The target is a Retrotransposon Copia-like N-terminal domain-containing protein from Cajanus cajan, possibly a single domain of it: MAEIREETKEQGKPLRSTYDLNSNDGPGNIITQVQLRGENYDEWARAMRASLRARRKWGFIDGAIKQPKEGTIEMEDWWTVQSTLVSWILNTIEPNLRSTISYMENARDLWEDIRERFSITN

The starting binder is a nanobody: QVQLVETGGGLVQPGGSLKLSCAASGSISSMLRMGWYRQAPGKQRELVATMFMVGFTKSEDSVKGRFTISRDNAKNTVYLQMNSLKPEDTAVYYCNAVSWSRGPRRYWGQGTQVTVSS

Here is the predicted structure of the unmutated complex.
Amino acid sequence: MAEIREETKEQGKPLRSTYDLNSNDGPGNIITQVQLRGENYDEWARAMRASLRARRKWGFIDGAIKQPKEGTIEMEDWWTVQSTLVSWILNTIEPNLRSTISYMENARDLWEDIRERFSITN
Amino acid sequence: QVQLVETGGGLVQPGGSLKLSCAASGSISSMLRMGWYRQAPGKQRELVATMFMVGFTKSEDSVKGRFTISRDNAKNTVYLQMNSLKPEDTAVYYCNAVSWSRGPRRYWGQGTQVTVSS
């Protein structure tokens, strides 16, 4: 009862800084001009990593930001960022190639799938 | 500022159906997520179902197969179709949204009561 009233009193509450996005960083944004064509994986990966680091979101890709406890509001915030990152990644893939990429809800899994497919050896 | 208004709650017999609506004051296409939580007396608020901007959904295991979340962008409304209702589904159901237009911000509706009893 009291817990519900206190949460509803906080309308417009910003997400924690870990899950924050700039007001200009909508899910439809193209966060780098380098499109993945396949053969240019290294160039694409460097550009994407730089862009995600600038937005303080690379930790979702390299695993430094851990998935929160199941069943919490923070877990929903974590999935909200995951959904945004997946959209950003897919928006930088050349359209013909994009149709061959399996949809994944987890951005790290999507990143690793792309790396396995398009990096020659690592 | 986003305002969320829930409707569609009520009293229903076990096995029955209800459809909840959550009307948003702004375009729901600008939301990172919209979804439904519920709270039964004496319990913590829990996730029921959430729809994210790319269309994938998450839902609590106890409602999978029975509840379906959907949206109508033209009406700025998100729905929760609840089928095969059980007494344990009795709760206040709250709409939740995260808008991104000024950075991600969370909003709640006032809630709508769902009561499942014979």

The site includes a target helix bearing Glu76, Asp77, Trp79, Thr80 and Ser83, faced by the binder's CDR1 and CDR2 loops. The binder's CDR3 follows the target's strand and loop from Gln11 to Pro27. Residues are numbered sequentially along each chain, without an antibody numbering scheme. All structures and outcomes here are model predictions, and none has been measured.

## Valine at 33

What does R33V, in CDR1, do to the starting design? It gives a poorer predicted binder. The binder's Arg33 forms a salt bridge with the target's Asp77 and hydrogen bonds to Thr80 and the Glu76 backbone. Valine, short and nonpolar, keeps only a contact with Thr80, so the lost polar bonds are the likely cost.

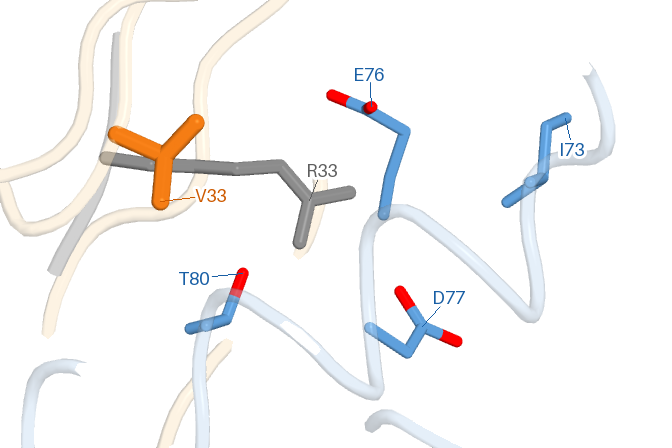
R33V near the target's Glu76, Asp77 and Thr80, with the old side chain gray, the new one orange and target residues blue. Each close-up shows one of several predicted models, with close polar atoms joined by dashes; the discussion ignores those that don't recur across predictions.

## Methionine at 33, valine at 107

How does the longer methionine of R33M fare alongside Y107V in CDR3? Predicted binding is poorer than the start's. Methionine reaches the target's Thr80 but cannot replace arginine's polar bonds. Valine only grazes the target's Gln11 and Gly12, where the tyrosine rested. Either loss could matter.

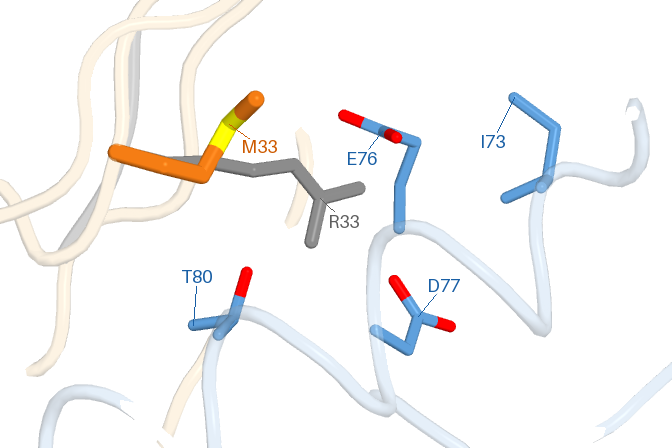
R33M beside the target's Glu76, Asp77 and Thr80.

## Tryptophan at 52, isoleucine at 107

What happens when F52W in CDR2 joins Y107I? The variant is a much poorer predicted binder, and the model cannot place it reliably. The binder's Phe52 lay against the target's Trp79, Thr80 and Ser83. Tryptophan may be too bulky there, or isoleucine may be a poor stand-in for tyrosine, but no contacts are available to decide.

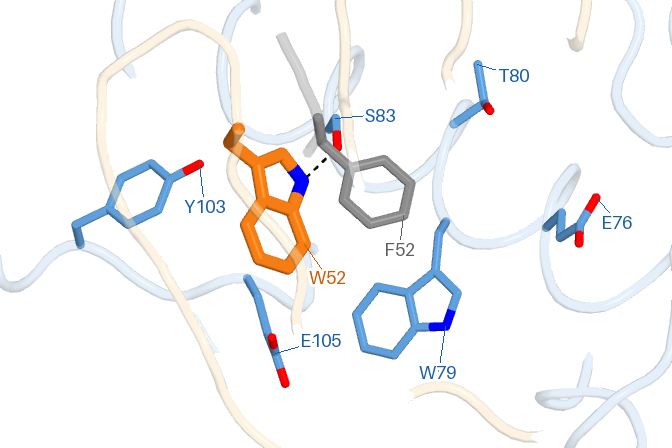
F52W with the target's Trp79, Thr80 and Ser83.

## Phenylalanine at 33, asparagine at 103

And R33F combined with G103N in CDR3? This pair makes a far poorer predicted binder, with no trustworthy docking position. Phenylalanine cannot pair with the target's Asp77 as arginine does, while the binder's Gly103 only brushed the target's Leu21 and Ser23. This variant alone cannot separate the two effects.

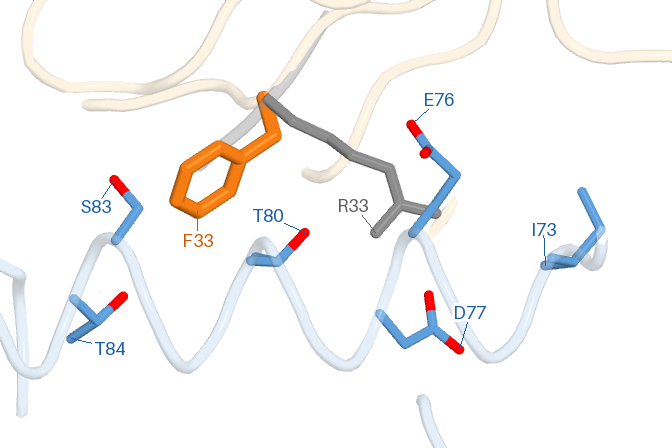
R33F near the target's Glu76, Asp77 and Thr80, with the variant laid onto the earlier design's pose.

## Leucine at 33

Can leucine stand in for arginine, through R33L alone? The result is a poorer predicted binder. Leucine scarcely meets the target's Glu76 and Thr80, and the salt bridge is gone. CDR3 also loses hydrogen bonds to the target's Gly12 and Leu15, suggesting that the arginine helps seat the wider interface.

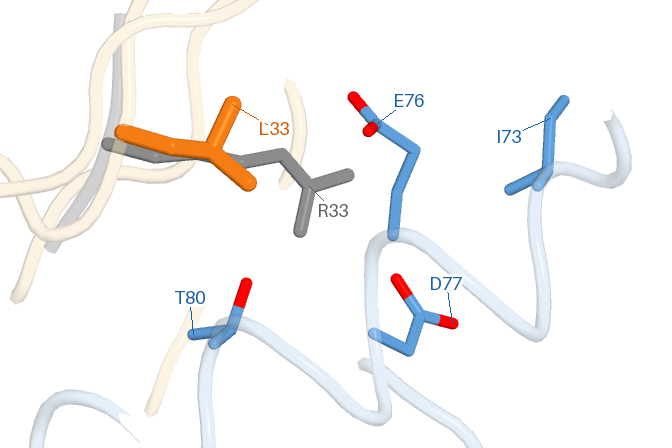
R33L beside the target's Glu76, Asp77 and Thr80.

## Asparagine at 103

What does G103N do by itself? It yields a better predicted binder and becomes the running best. The asparagine only skims the target's Pro14, Asp20 and Leu21, but its neighbors gain. The binder's Trp100 meets the target's Leu21, its Arg102 bonds backbone to backbone with Ser23, and its Arg105 reaches Lys13. Replacing flexible glycine may settle the loop. This also points to R33F as the trouble in the earlier pair.

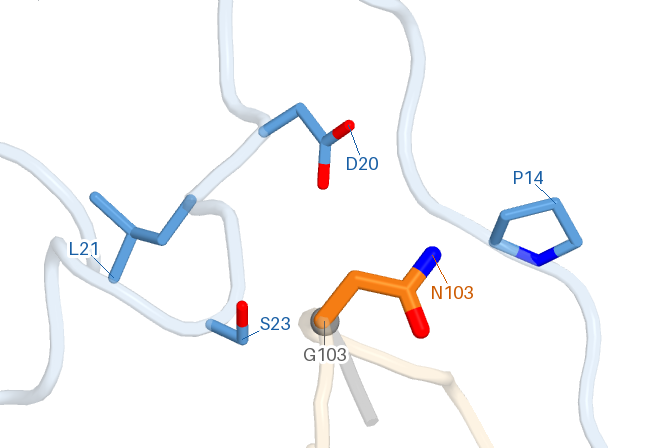
G103N with the target's Pro14, Asp20, Leu21 and Ser23.

## Phenylalanine at 98

With Asn103 carried forward, what comes of V98F in CDR3? Predicted binding is much poorer. The ring keeps valine's contact with the target's Leu15 and adds Thr80. However, the binder's Trp100 and Arg102 lose their recent gains, and its Pro104 leaves the target's Leu15. The extra bulk probably displaces the loop.

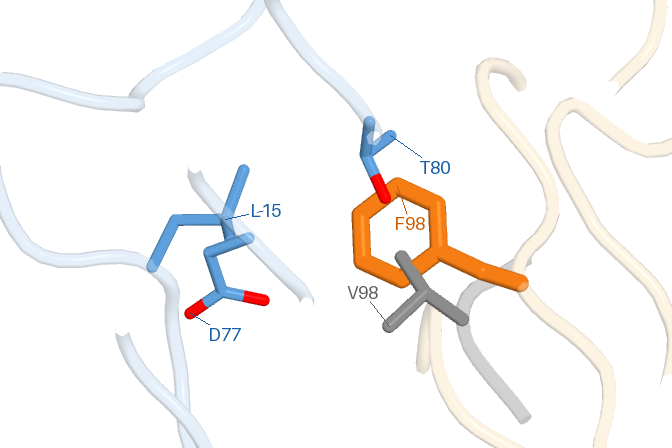
V98F among the target's Leu15, Asp77 and Thr80.

## Tyrosine at 105

How does R105Y, further along CDR3, compare with the running best? It is a far poorer predicted binder, for which no dependable arrangement emerges. The binder's Arg105 hydrogen-bonded to the backbone of the target's Gly12 and lay along Lys13. A stiffer aromatic side chain may be unable to follow that strand.

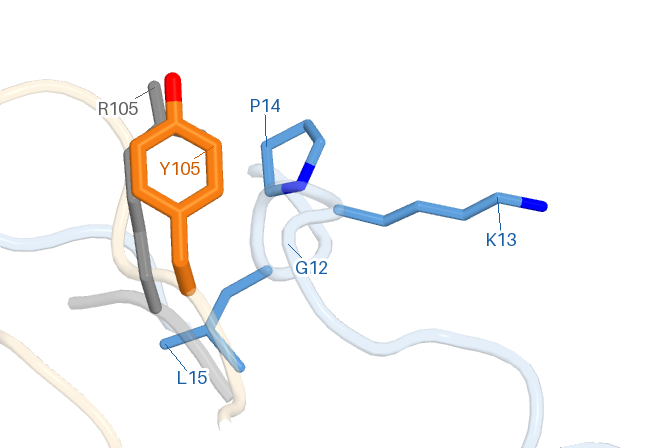
R105Y beside the target's Gly12, Lys13 and Pro14.

## Phenylalanine at 53, serine at 104

What follows from M53F in CDR2 together with P104S in CDR3? A better predicted binder results, and both substitutions join the running best. Methionine touched the target's Pro27, whereas phenylalanine also covers Gly28 and Ser87 and bonds to Ser83 through its backbone.

Proline rested against the target's Leu15, Asp20 and Leu21, and serine now hydrogen-bonds with each. Unlike proline, it offers a backbone NH and a hydroxyl, which suit an exposed stretch of target backbone. Neither substitution is tested alone, so the credit cannot be divided.

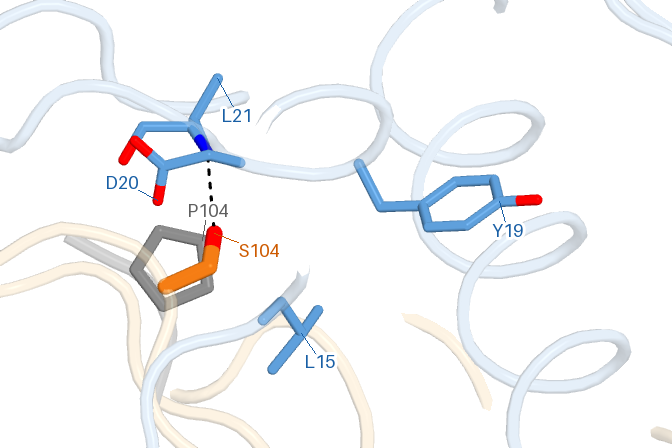
P104S with the target's Leu15, Asp20 and Leu21.

## Lysine at 104

What if S104K places a positive charge here? The variant is a much poorer predicted binder than the new running best. Lysine forms a salt bridge with the target's Asp77, but serine's hydrogen bonds vanish and the binder shifts, taking its Arg105 away from the target's Gly12. The long side chain apparently cannot fit where serine sat.

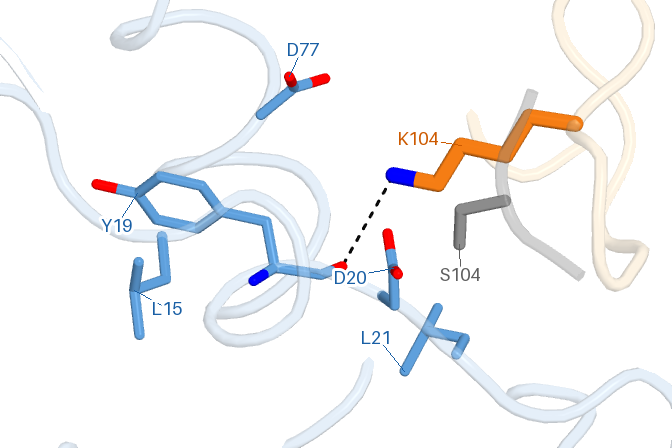
S104K among the target's Leu15, Asp20, Leu21 and Asp77.

## Glutamate at 104

And the opposite charge, S104E? This variant is a poorer predicted binder. Glutamate gives up serine's hydrogen bonds and sits near the target's Asp20, which is also negative. Repulsion may contribute, but the losses with both charges suggest that size matters too.

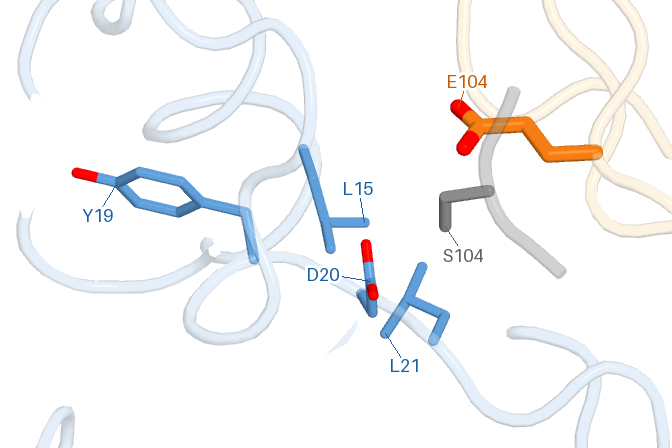
S104E near the target's Leu15, Asp20 and Leu21.

## Glutamate at 33

What does reversing the charge with R33E bring? It produces a far poorer predicted binder, whose placement remains uncertain. In arginine's position, glutamate would face the target's acidic Glu76 and Asp77, plausibly turning attraction into repulsion.

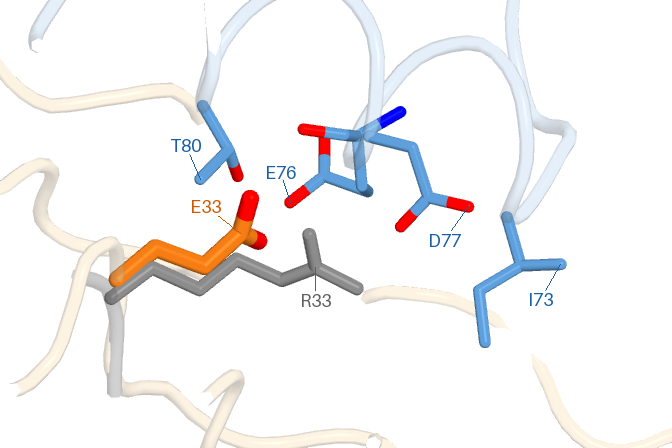
R33E near the target's Glu76 and Asp77, with the variant laid onto the earlier design's pose.

## Isoleucine at 32

How much does L32I, in CDR1, change? Predicted binding becomes much poorer. Isoleucine keeps leucine's contacts with the target's Leu21 and Thr80 but loses Pro27. The binder's Phe53 and Val54 also lose their backbone bonds to the target's Ser83. Branching closer to the backbone may disturb how CDR1 and CDR2 sit together.

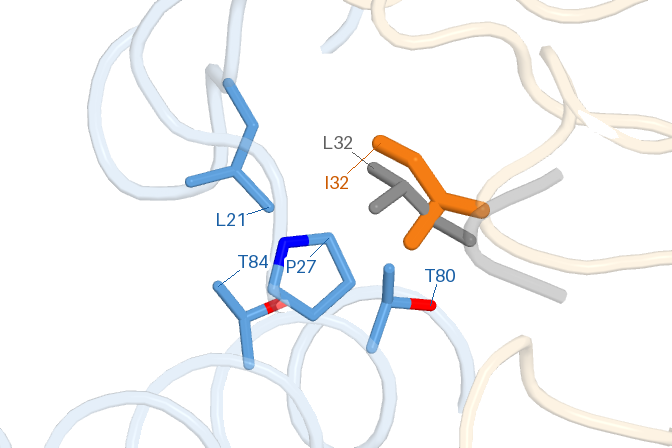
L32I with the target's Leu21, Pro27 and Thr80.

## Leucines at 33 and 52

What happens when R33L is paired with F52L? The pair gives a much poorer predicted binder. The binder moves, leaving its Leu33 with only a glancing contact at the target's Ser83. Its Leu52 meets the target's Tyr103 instead of Trp79, Thr80 and Ser83. Losing both the salt bridge and the ring probably leaves too little to hold the helix in register.

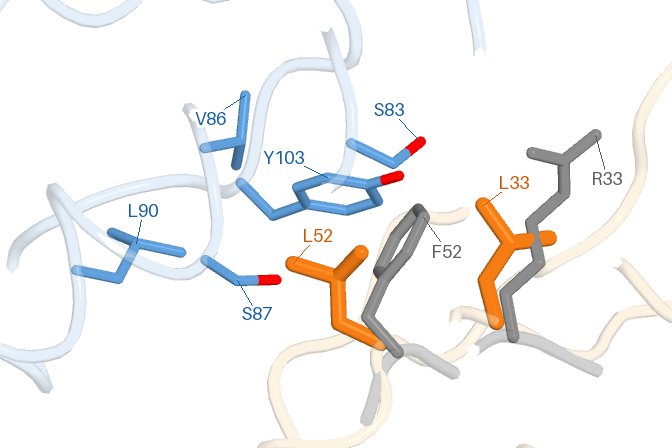
F52L and R33L near the target's Ser83, Ser87 and Tyr103, with the old binder laid onto the new pose.

## Tyrosine at 33, aspartate at 54

How does R33Y fare with V54D in CDR2? Together they make a far poorer predicted binder. Tyrosine touches the target's Glu76 and Thr80 and hydrogen-bonds to Asp77, but has no charge for a salt bridge. Aspartate bonds to the target's Ser83 while giving up valine's snug fit against Ser83 and Ser87. The new hydrogen bonds seem insufficient compensation.

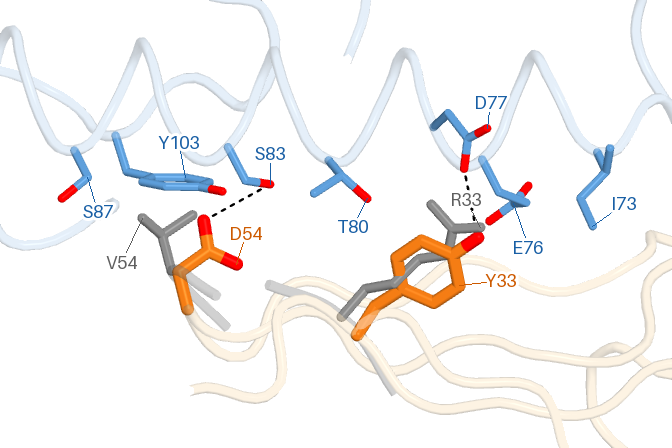
R33Y and V54D with the target's Glu76, Asp77, Thr80, Ser83 and Ser87.

## Leucine at 56, aspartate at 107

What is the effect of F56L in CDR2 plus Y107D? The variant is a much poorer predicted binder. The binder's Phe56 spanned the target's Trp79, Ser83, Tyr103 and Glu105, of which leucine retains only Glu105. Aspartate finds no lasting partner, whereas tyrosine lay on the target's Gly12. Both substitutions remove a broad ring, and either could be responsible.

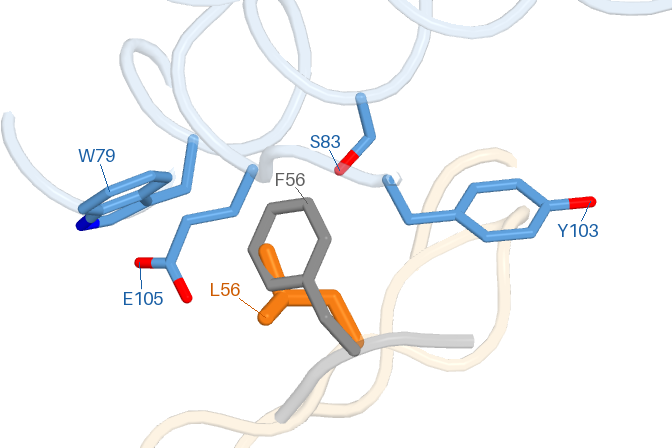
F56L beside the target's Trp79, Ser83, Tyr103 and Glu105.

## Leucine at 104

How does the uncharged S104L compare? It is a far poorer predicted binder. Leucine touches the target's Tyr19, Leu21 and Asp77, but serine's hydrogen bonds disappear and the binder shifts. As with lysine and glutamate, the binder's Val98 leaves the target's Leu15 and its Arg105 loses the bond to Gly12. This position appears to have room only for a compact residue.

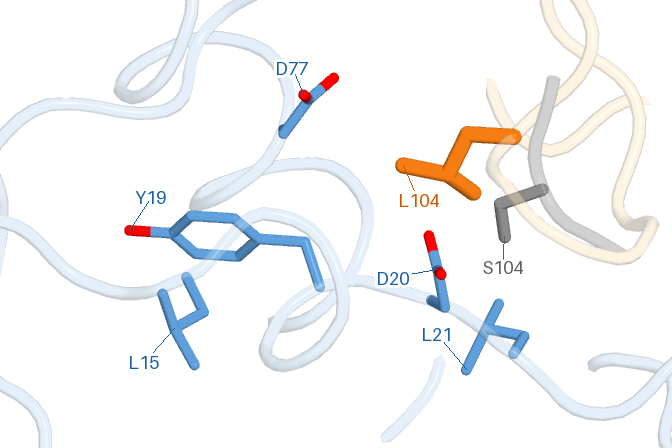
S104L among the target's Leu15, Tyr19, Leu21 and Asp77.

## Asparagine at 107

What does Y107N do on its own? Predicted binding is much poorer. Asparagine does not maintain tyrosine's contact with the target's Gly12, the binder slips, and its Ser104 loses a backbone bond to the target's Leu15. The ring may brace CDR3, which would fit the earlier variants that replaced it.

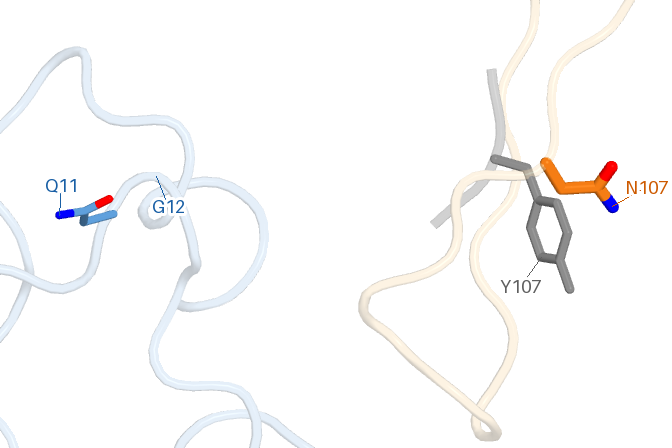
Y107N near the target's Gln11 and Gly12.

## Tyrosine at 52

What comes of adding a hydroxyl with F52Y? The variant is a better predicted binder and becomes the running best. The ring stays against the target's Trp79 and Thr80, gives up Ser83, and gains a hydrogen bond to Glu76. Tyrosine likely suits this spot because it preserves the flat aromatic surface while offering the nearby acid a donor.

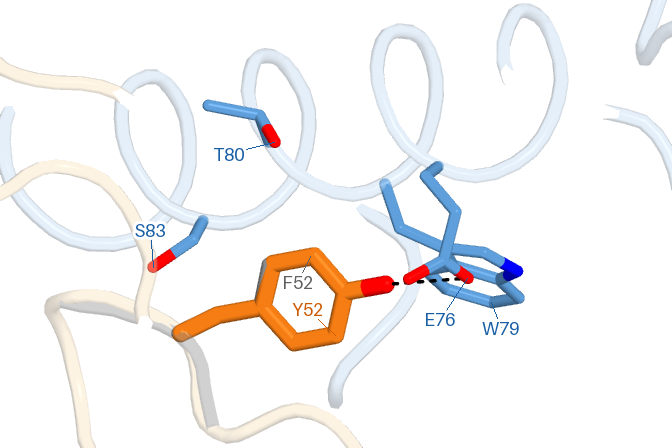
F52Y with the target's Glu76, Trp79, Thr80 and Ser83.

## What the predictions favor

The overall best carries F52Y, M53F, G103N and P104S. It is a far better predicted binder than the start, with a confidently modelled interface. Its sequence is: QVQLVETGGGLVQPGGSLKLSCAASGSISSMLRMGWYRQAPGKQRELVATMYFVGFTKSEDSVKGRFTISRDNAKNTVYLQMNSLKPEDTAVYYCNAVSWSRNSRRYWGQGTQVTVSS

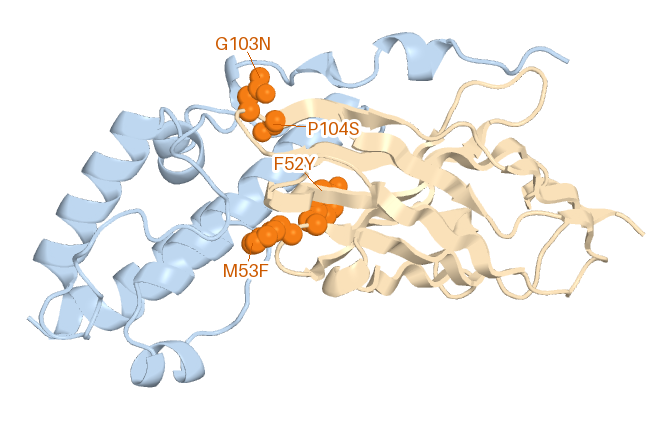
The final complex, with the target pale blue, the binder pale orange and the side chains that differ from the start as orange spheres.

Along the target's helix, the predictions favor a long, positive side chain at binder position 33, where arginine engages Glu76, Asp77 and Thr80. Binder position 52 suits tyrosine, which combines a ring with a hydrogen bond donor. Around them, the favored binder residues are nonpolar: Leu32, Phe53, Val54 and Phe56, although only position 32 was tested alone.

Along the target's strand and loop, the predictions favor a CDR3 that lies close enough to bond with the target's backbone. On the binder, that means a small Val98, asparagine over glycine at 103, a compact serine at 104, arginine at 105 and the ring of Tyr107.

The predictions argue against neutral or acidic residues at binder position 33, isoleucine at 32, bulk at 98 or 104, tyrosine at 105 and removal of the ring at 107. They also discourage accepting a new contact at the expense of the surrounding hydrogen bonds.